Antibody Fv substitutions against a Euzebya amino acid permease-associated region

The target is an amino acid permease-associated region from Euzebya, possibly a single domain: MPRYLVVANLTLGGEHLLEVLRERAEDPEARFHVLAPTSAAPDGFHMHDEEEATIDAHRRLKESMRRFGELGVKEVTGELGSSRPNDAIGDVIRANSHDTFDEIILSTLPAGPSKWIAMDLPRRVERSHGIPVTHLEAPKS

The starting Fv is: VH: EVQLQQSGVELVRAGSSVKMSCKASGYTFTDFLINWVKQRPGQGLEWIGYNDFKDNIRAYNEKFKGKTTLTVDKSSSTAYMQLRSLTSEDSAVYFCARSLGGDLIGVMNYWGQGTTLTVSS VL: DIQMTQIPSSLSASLGDRVSISCRASQDVSDSVNWYQQKPDGTIKLLIYFASNLQSGVPSRFSGSGSGTDYSLTISNLEQEDIATYFCQQSYYYPFTFGGGTKLEIK

Predicted starting complex, target first:
Amino acid sequence: MPRYLVVANLTLGGEHLLEVLRERAEDPEARFHVLAPTSAAPDGFHMHDEEEATIDAHRRLKESMRRFGELGVKEVTGELGSSRPNDAIGDVIRANSHDTFDEIILSTLPAGPSKWIAMDLPRRVERSHGIPVTHLEAPKS
Amino acid sequence: EVQLQQSGVELVRAGSSVKMSCKASGYTFTDFLINWVKQRPGQGLEWIGYNDFKDNIRAYNEKFKGKTTLTVDKSSSTAYMQLRSLTSEDSAVYFCARSLGGDLIGVMNYWGQGTTLTVSS
Amino acid sequence: DIQMTQIPSSLSASLGDRVSISCRASQDVSDSVNWYQQKPDGTIKLLIYFASNLQSGVPSRFSGSGSGTDYSLTISNLEQEDIATYFCQQSYYYPFTFGGGTKLEIK
């Protein structure tokens, strides 16, 4: 059963991400685990004083998970985690050592505003964990 | 009649792991969240995280990232918290607490009795 | 993280007194402030949620008020059973955070 780690923040609601997940959901045994930071900041990095209301972060993740579940996959689970995406991804992988991920789908803002791209996050994640990474950039608005 | 029964006193060596339990009764377990809260001797309370069984969402305090894993056995209405790489700083009483969802997501309306963890060197 | 500053840290009062405990958030928490009682045996229960709502089964001599950054818990007609430590907590931002506590003694 293929298991996918979906990593996103502001792009969780994007149609480009949903389209890729729809392709993966052609296998009804697919399972998604969605990792989002606790903040709405564009790239997962936060200023010391920048915070998001609890209900807004939870609601955003819940709504995205509902849409992903409508694709007909076996399971969708979610996690609100660290604002530091590489650390958060490592923690999730470590916590799931007995039920590992087959692919990481990393959804980011476009290269200009995305601090995740500026830090070369997709390449670092793949090298650190040995799991294939599919990197999706949101369309420029 | 809501009850949260926590596992008993734990005495463990530094560097090991421990897994604590919180067994719920008197309500529909999967409709609510279980939070975990740490209280060190003579100190206040620290929120660790929650597991939302209805929405299948977990949340962690960043301070406890990498230290803590929250799991569940829905068939036995039992929530678990695992702490790893234990040090003396982890010696504390750990509470589980039920909360509602929505606007009241962090309102902890029923508490377990606490599990006392002592970490020896 | 939102800091919850709770004053006083300890309080001594007589039976029948009215007392108030102050809790200040480091920024606006939109009434998402809850109050807990920890009895000497260590057991904890919710008293007040969302600034002013009384939890079921809690005596009406407990009340909460406040908005924005400033919140308070008031206990009227103190009784012996009110000997406890009281904590405020905000639940508007992650992580949820607690005040340092107020230990209440009856003299």
């Amino acid at each position: 059963m293929p298991r996918y780690l979906v990593v996103a923040n502001l792009t969780l609601g994007g149609e480009h991400l949903l389209e890729v997940l729809r392709e993966r959901a052609e296998d009804p045994e697919a399972r998604f685990h969605v990792l989002a930071p606790t903040s709405a900041a564009p790239d997962g990095f936060h200023m010391h004083d920048e915070e998001e209301a609890t209900i807004d972060a939870h609601r955003r993740l819940k709504e995205s998970m509902r849409r992903f579940g409508e694709l007909g996959v076996k399971e969708v689970t979610g996690e609100l985690g660290s604002s530091r995406p590489n650390d958060a991804i490592g923690d999730v992988i470590r916590a799931n050592s007995h039920d590992t991920f087959d692919e990481i789908i990393l959804s980011t803002l476009p290269a200009g505003p995305s601090k995740w791209i500026a830090m070369d996050l997709p390449r670092r994640v793949e090298r650190s964990h040995g799991i294939p990474v599919t990197h999706l950039e949101a369309p420029k608005s | 009649e809501v009850q949260l029964q926590q596992s008993g006193v734990e005495l463990v060596r530094a560097g090991s792991s421990v897994k604590m339990s919180c067994k719920a009764s008197g309500y529909t377990f999967t409709d609510f969240l279980i939070n975990w809260v740490k209280q060190r001797p003579g100190q206040g309370l620290e929120w660790i995280g929650y597991n939302d069984f209805k929405d299948n969402i977990r949340a962690y305090n960043e301070k406890f990232k990498g230290k803590t894993t929250l799991t569940v056995d829905k068939s036995s209405s039992t929530a678990y918290m695992q702490l790893r790489s234990l040090t003396s700083e982890d010696s504390a009483v750990y509470f589980c607490a039920r909360s509602l969802g929505g606007d009241l997501i962090g309102v902890m309306n029923y508490w377990g009795q606490g599990t006392t963890l002592t970490v020896s060197s | 993280d939102i800091q919850m500053t709770q004053i006083p840290s300890s309080l001594s009062a007589s039976l029948g007194d009215r007392v108030s405990i102050s809790c200040r958030a480091s920024q606006d928490v939109s009434d998402s402030v809850n109050w807990y009682q920890q009895k000497p045996d260590g057991t904890i229960k919710l008293l007040i949620y969302f600034a002013s709502n009384l939890q079921s089964g809690v005596p009406s001599r407990f009340s909460g008020s406040g908005s924005g950054t400033d919140y308070s818990l008031t206990i009227s007609n103190l009784e012996q059973e009110d000997i406890a430590t009281y904590f405020c907590q905000q639940s508007y931002y992650y992580p949820f955070t607690f005040g340092g506590g107020t230990k209440l003694e009856i003299k």

Numbering is sequential along each chain, with no antibody scheme. Binder residues are marked heavy or light, and unmarked residues are the target's.

The site has three parts. A helix presents T54, I55, H58, L61, K62 and M65, mainly to CDR-H2 and CDR-H3. A strand from T77 to L80 pairs, backbone to backbone, with heavy N56, heavy R58 and heavy Y60. The loop from E51 to A53, along with T54, meets CDR-L3.

Every structure here, and every gain, loss or tie, is a computational estimate and not a measurement. Each mutant is built on the template, the best design so far, and replaces it only if predicted to bind better.

The predicted affinity of heavy I105D is compromised. The isoleucine in CDR-H3 rests against T54 and H58, whereas the mutant cannot be placed reliably. Aspartate probably removes nonpolar contact and adds a charge that is costly to bury.

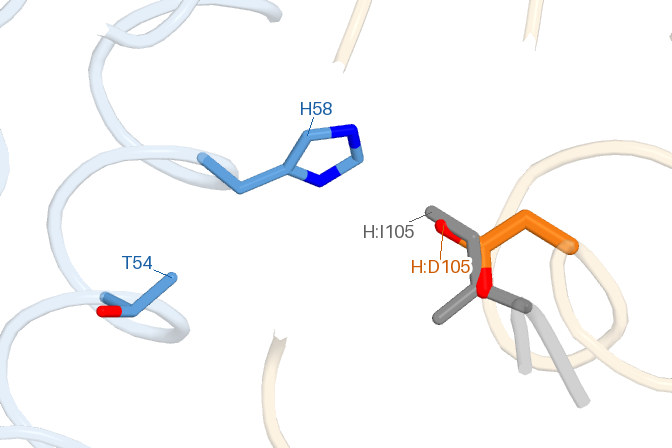
Heavy I105D beside T54 and H58, with the old side chain gray, the new one orange and target residues blue. In every panel, a dashed line is a polar contact in that particular model; only those that persist from model to model count as bonds in the text.

The sequence containing heavy I57T is predicted to bind more loosely. This CDR-H2 isoleucine spans helix and strand, touching H58, L61, K62, M65 and L80. The mutant's pose is uncertain, but the smaller, more polar threonine likely underfills this largely hydrophobic patch.

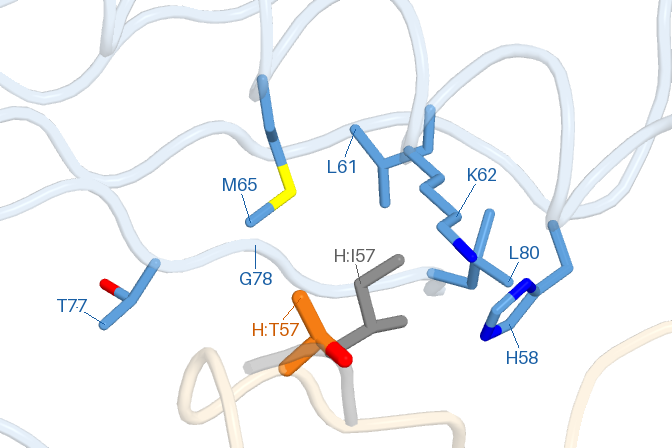
Heavy I57T, overlaid on the template's pose, among H58, L61, K62, M65 and L80.

Compared with the template, heavy D55F is computed to bind worse. The aspartate lies against H58 and K62 and forms a salt bridge with the lysine. Phenylalanine cannot pair with that charge, which may be why no dependable complex emerges.

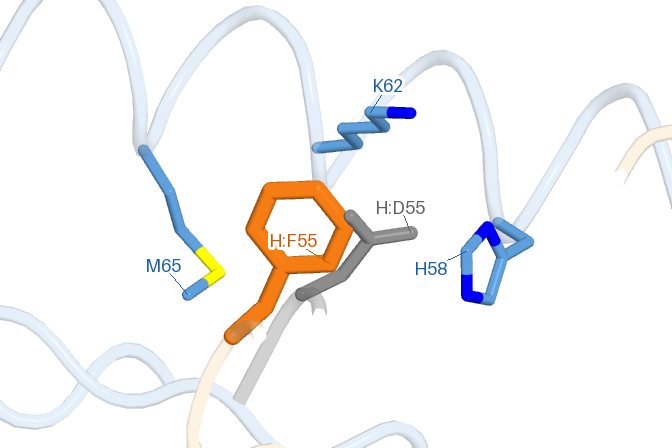
Heavy D55F, overlaid on the template's pose, near H58, K62 and M65.

Heavy D55L, applied to this binder, yields a looser predicted binder, again without a settled pose. Leucine is much nearer to aspartate in shape, so the lost charge opposite K62 is a likelier cause than aromatic bulk.

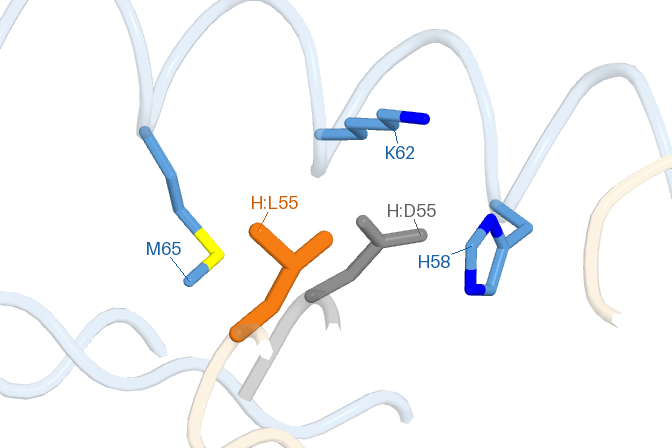
Heavy D55L, overlaid on the template's pose, near H58, K62 and M65.

Where light Y93N is made, modelled affinity slips. The CDR-L3 tyrosine lies along E51, E52 and A53, and its backbone hydrogen-bonds to T54. Asparagine presumably covers less of that loop, though its contacts cannot be read with confidence.

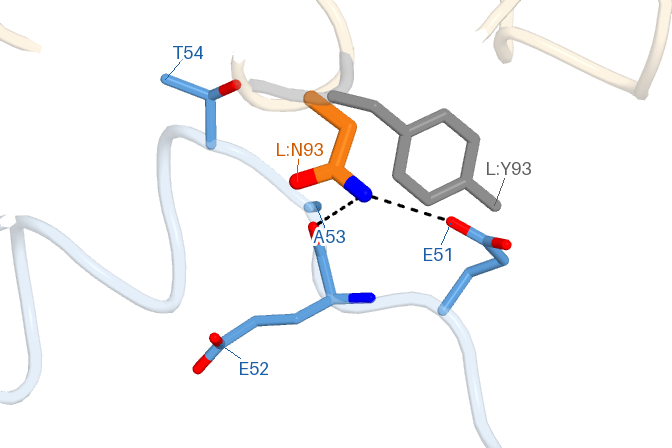
Light Y93N beside E51, E52, A53 and T54.

Against the template, heavy R58N + heavy D103Y + light Y92N loses on predicted affinity. Beforehand, heavy R58 makes backbone bonds to G78 and L80, heavy D103 touches I55, and light Y92 contacts A53 and bonds through its backbone to T54. The mutant has no reliable pose, and no single substitution can be blamed.

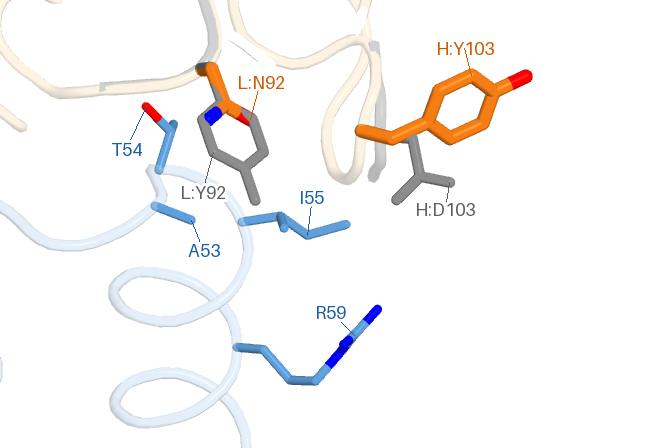
Heavy D103Y and light Y92N, overlaid on the template's pose, with A53, T54, I55 and R59.

The predicted affinity of light Y92R is improved, and this mutant becomes the template. Arginine keeps the tyrosine's contact with A53 and its backbone bonds to T54, so the contacts do not explain the gain. A positive charge may suit the acidic E51 and E52 nearby, but no salt bridge appears.

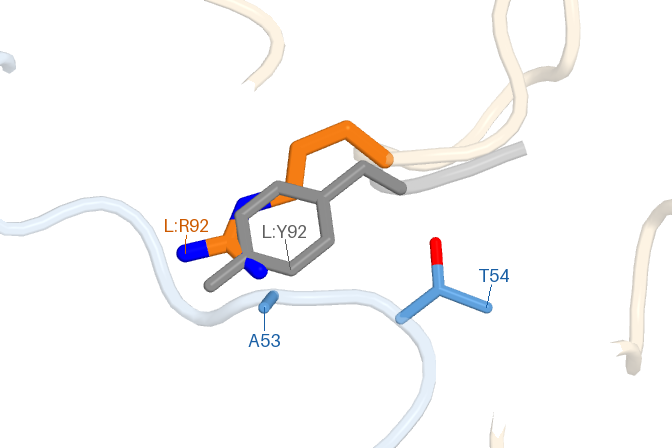
Light Y92R beside A53 and T54.

The sequence containing heavy R58H is expected to bind far more loosely. The arginine's backbone pairs with G78 and L80, while the mutant finds no convincing placement. Histidine could in principle make the same bonds, so its ring may fit poorly beside the strand.

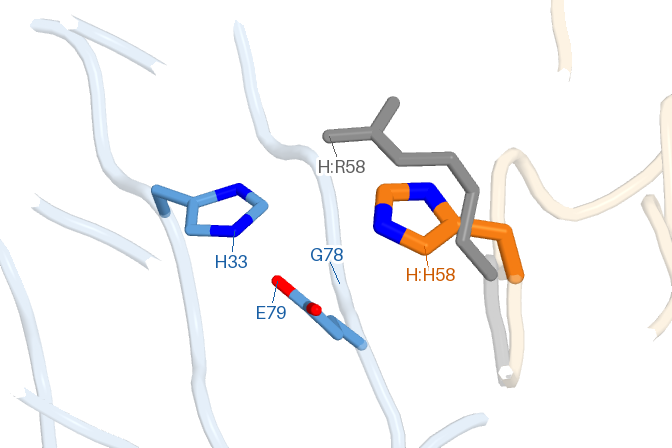
Heavy R58H near H33, G78 and E79.

Compared with the template, heavy L100G is computed to bind far better, and it is carried forward. Neither residue makes lasting contact with the target. Elsewhere, heavy D103 regains contact with I55 and light Y94 adds a backbone bond to T54, while heavy D55 leaves H58 and light S91 loses its bond to T54. The effect looks indirect: glycine may let CDR-H3 settle more favorably against the helix.

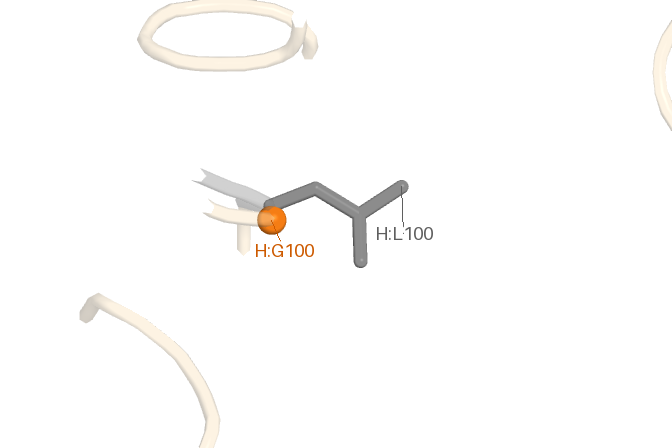
Heavy L100G, with no target residue close enough to be drawn.

Heavy D52E yields a far looser predicted binder. The aspartate hydrogen-bonds to H58. Glutamate still touches H58 but trades that bond for a salt bridge with K62, and heavy Y60 loses its backbone bond to L80. One extra methylene seems to upset a close fit in a way the new charge pair does not repay.

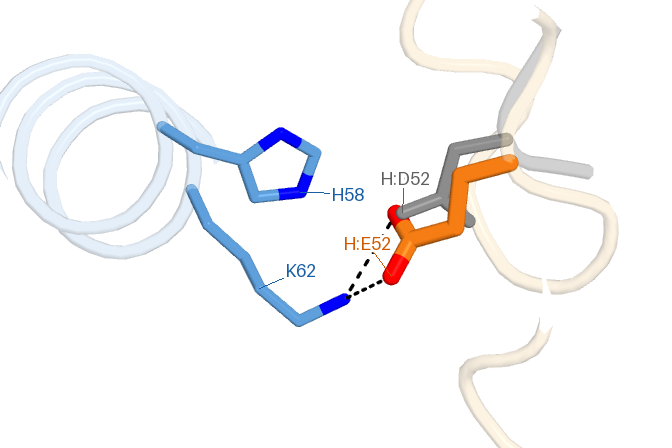
Heavy D52E beside H58 and K62.

Where heavy R58I is made, modelled affinity slips. In this template the arginine also forms a salt bridge with E79. Isoleucine preserves the backbone bonds to G78 and L80 but gives up the bridge, a plausible cause of the decline. Light Y94 also loses its bond to T54.

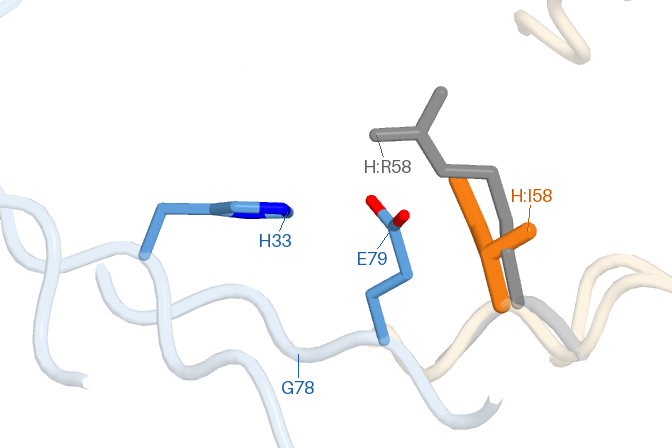
Heavy R58I near H33, G78 and E79.

Against the template, heavy D52Y + light S91T + light Y94L loses heavily on predicted affinity. Beforehand, heavy D52 bonds to H58, light S91 only grazes T54, and light Y94 sits against T54 and L80. The mutant's pose is unresolved. Disturbing the H58 bond would fit the heavy D52E result, but the three effects cannot be separated.

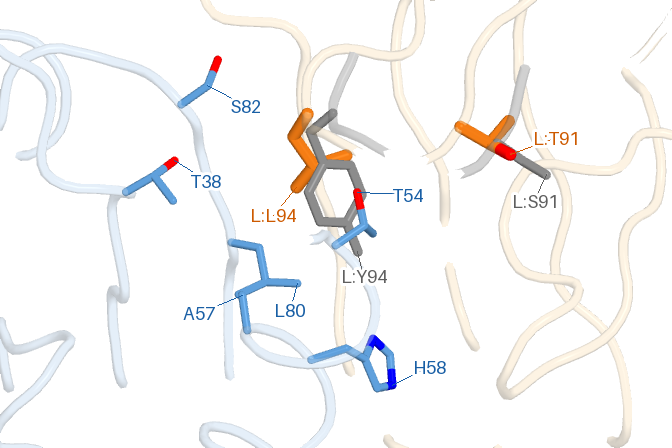
Light Y94L and light S91T among T38, T54, H58 and L80.

The predicted affinity of heavy Y50R is severely compromised. The tyrosine leans on H58 and hydrogen-bonds to it, and no trustworthy pose is found with arginine. A long, charged side chain probably fits poorly where the ring meets the histidine.

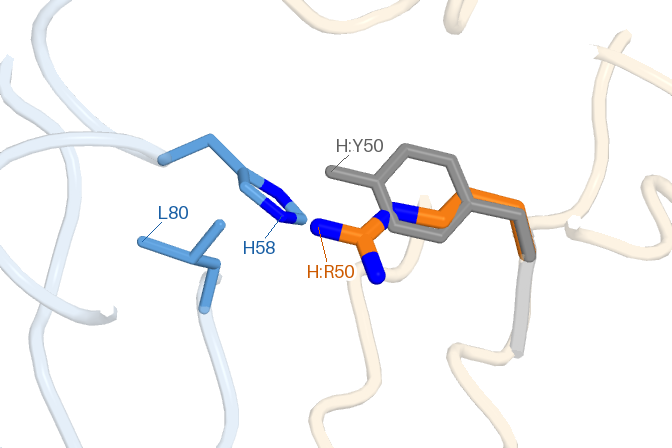
Heavy Y50R, overlaid on the template's pose, near H58 and L80.

The sequence containing heavy N56Y is predicted to bind more loosely. Tyrosine keeps both the T77 contact and the backbone bond to G78, so the local contacts offer no explanation. Heavy D103 loses I55 and light Y94 loses its T54 bond, suggesting that the larger ring shifts the Fv.

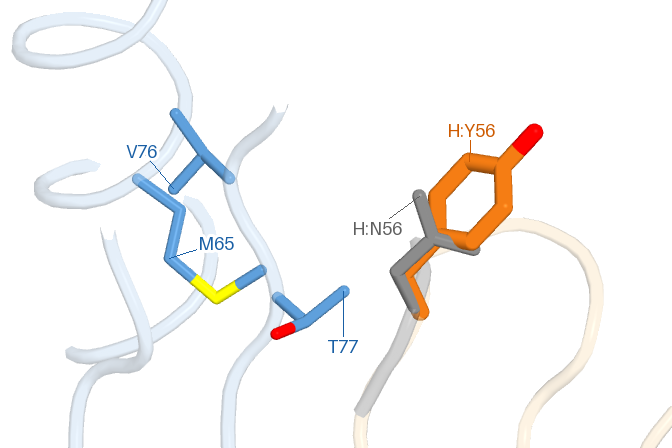
Heavy N56Y near M65, V76 and T77.

Compared with the template, heavy D55S is computed to bind far worse, with no clear pose. Serine is small and polar but cannot replace the salt bridge to K62. Three quite different neutral residues now fare worse here, which points to the charge itself.

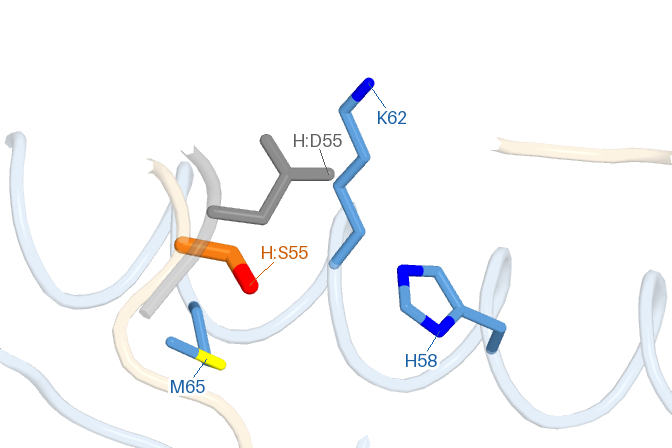
Heavy D55S, overlaid on the template's pose, near H58, K62 and M65.

Heavy G102D + light S91F + light Y93N yields a tighter predicted binder and becomes the template. Where the glycine only brushes I55, heavy D102 forms a salt bridge with K62, and heavy D103 moves from I55 to a bridge with R59. Light F91 turns a marginal contact with T54 into a backbone hydrogen bond. Light N93 keeps the E51 contact and T54 bond, and exchanges packing against E52 and A53 for a hydrogen bond to the E52 backbone. Backbone bonds from heavy Y60 to L80 and from light Y94 to T54 are lost.

The new charge pairs are a plausible source of the gain, but no substitution is isolated. Light Y93N alone is unfavorable in the starting design, so here it may be either helpful or merely outweighed.

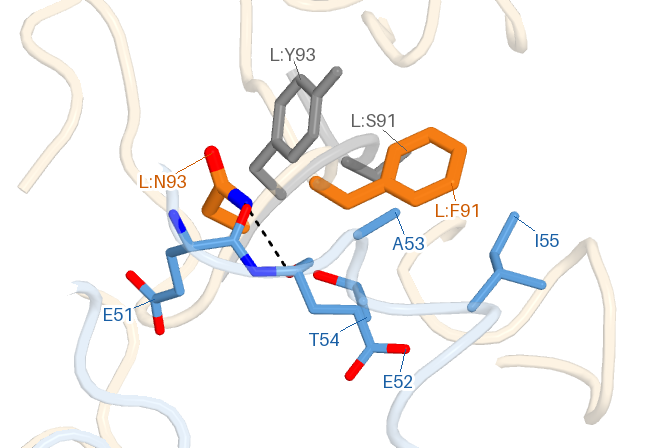
Light Y93N and light S91F beside E51, E52, A53, T54 and I55.

Where heavy R58I is made on this template, modelled affinity is roughly preserved, and the template stays as it is. The backbone bonds to G78 and L80 persist, and light Y94 recovers its T54 bond. Here E79 pairs with heavy K65, so the arginine has no bridge to lose, which may explain why the same substitution is now tolerated.

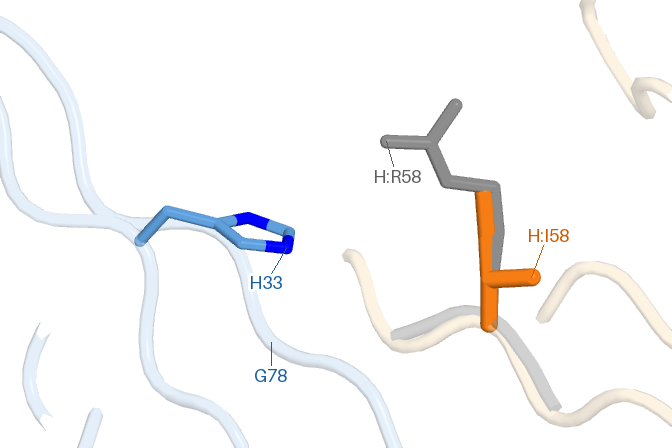
Heavy R58I near H33 and G78.

The best design carries heavy L100G + heavy G102D + light S91F + light Y92R + light Y93N. It is predicted to bind far better than the start, with a confidently modelled interface.

Its sequence is: VH: EVQLQQSGVELVRAGSSVKMSCKASGYTFTDFLINWVKQRPGQGLEWIGYNDFKDNIRAYNEKFKGKTTLTVDKSSSTAYMQLRSLTSEDSAVYFCARSGGDDLIGVMNYWGQGTTLTVSS VL: DIQMTQIPSSLSASLGDRVSISCRASQDVSDSVNWYQQKPDGTIKLLIYFASNLQSGVPSRFSGSGSGTDYSLTISNLEQEDIATYFCQQFRNYPFTFGGGTKLEIK

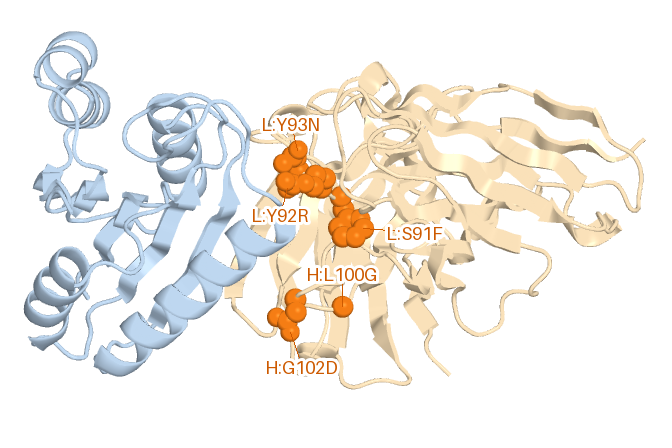
The whole final complex, with the target pale blue, the binder pale orange and side chains that differ from the start as orange spheres.

Along the helix, the predictions favor acidic side chains facing the basic residues: heavy D55 and heavy D102 opposite K62, and heavy D103 opposite R59. Around H58 they favor the short hydrogen-bonding heavy D52, tyrosine at heavy 50, and hydrophobic isoleucines at heavy 57 and heavy 105. Glycine is strongly preferred to leucine at heavy 100, apparently for the loop shape it allows.

The strand and the T54 region are held largely through the binder's backbone, at heavy 56 and 58 and at light 91 to 93, yet side chains still matter. The predictions favor asparagine at heavy 56, arginine at light 92, and arginine at heavy 58, where isoleucine ties only in the template lacking that arginine's E79 bridge. Light F91, light N93 and heavy D102 are supported only as a set. The changes to avoid are neutralizing heavy 55, lengthening heavy 52, making heavy 57 smaller and polar, putting arginine at heavy 50 or aspartate at heavy 105, and placing rings at heavy 56 or 58.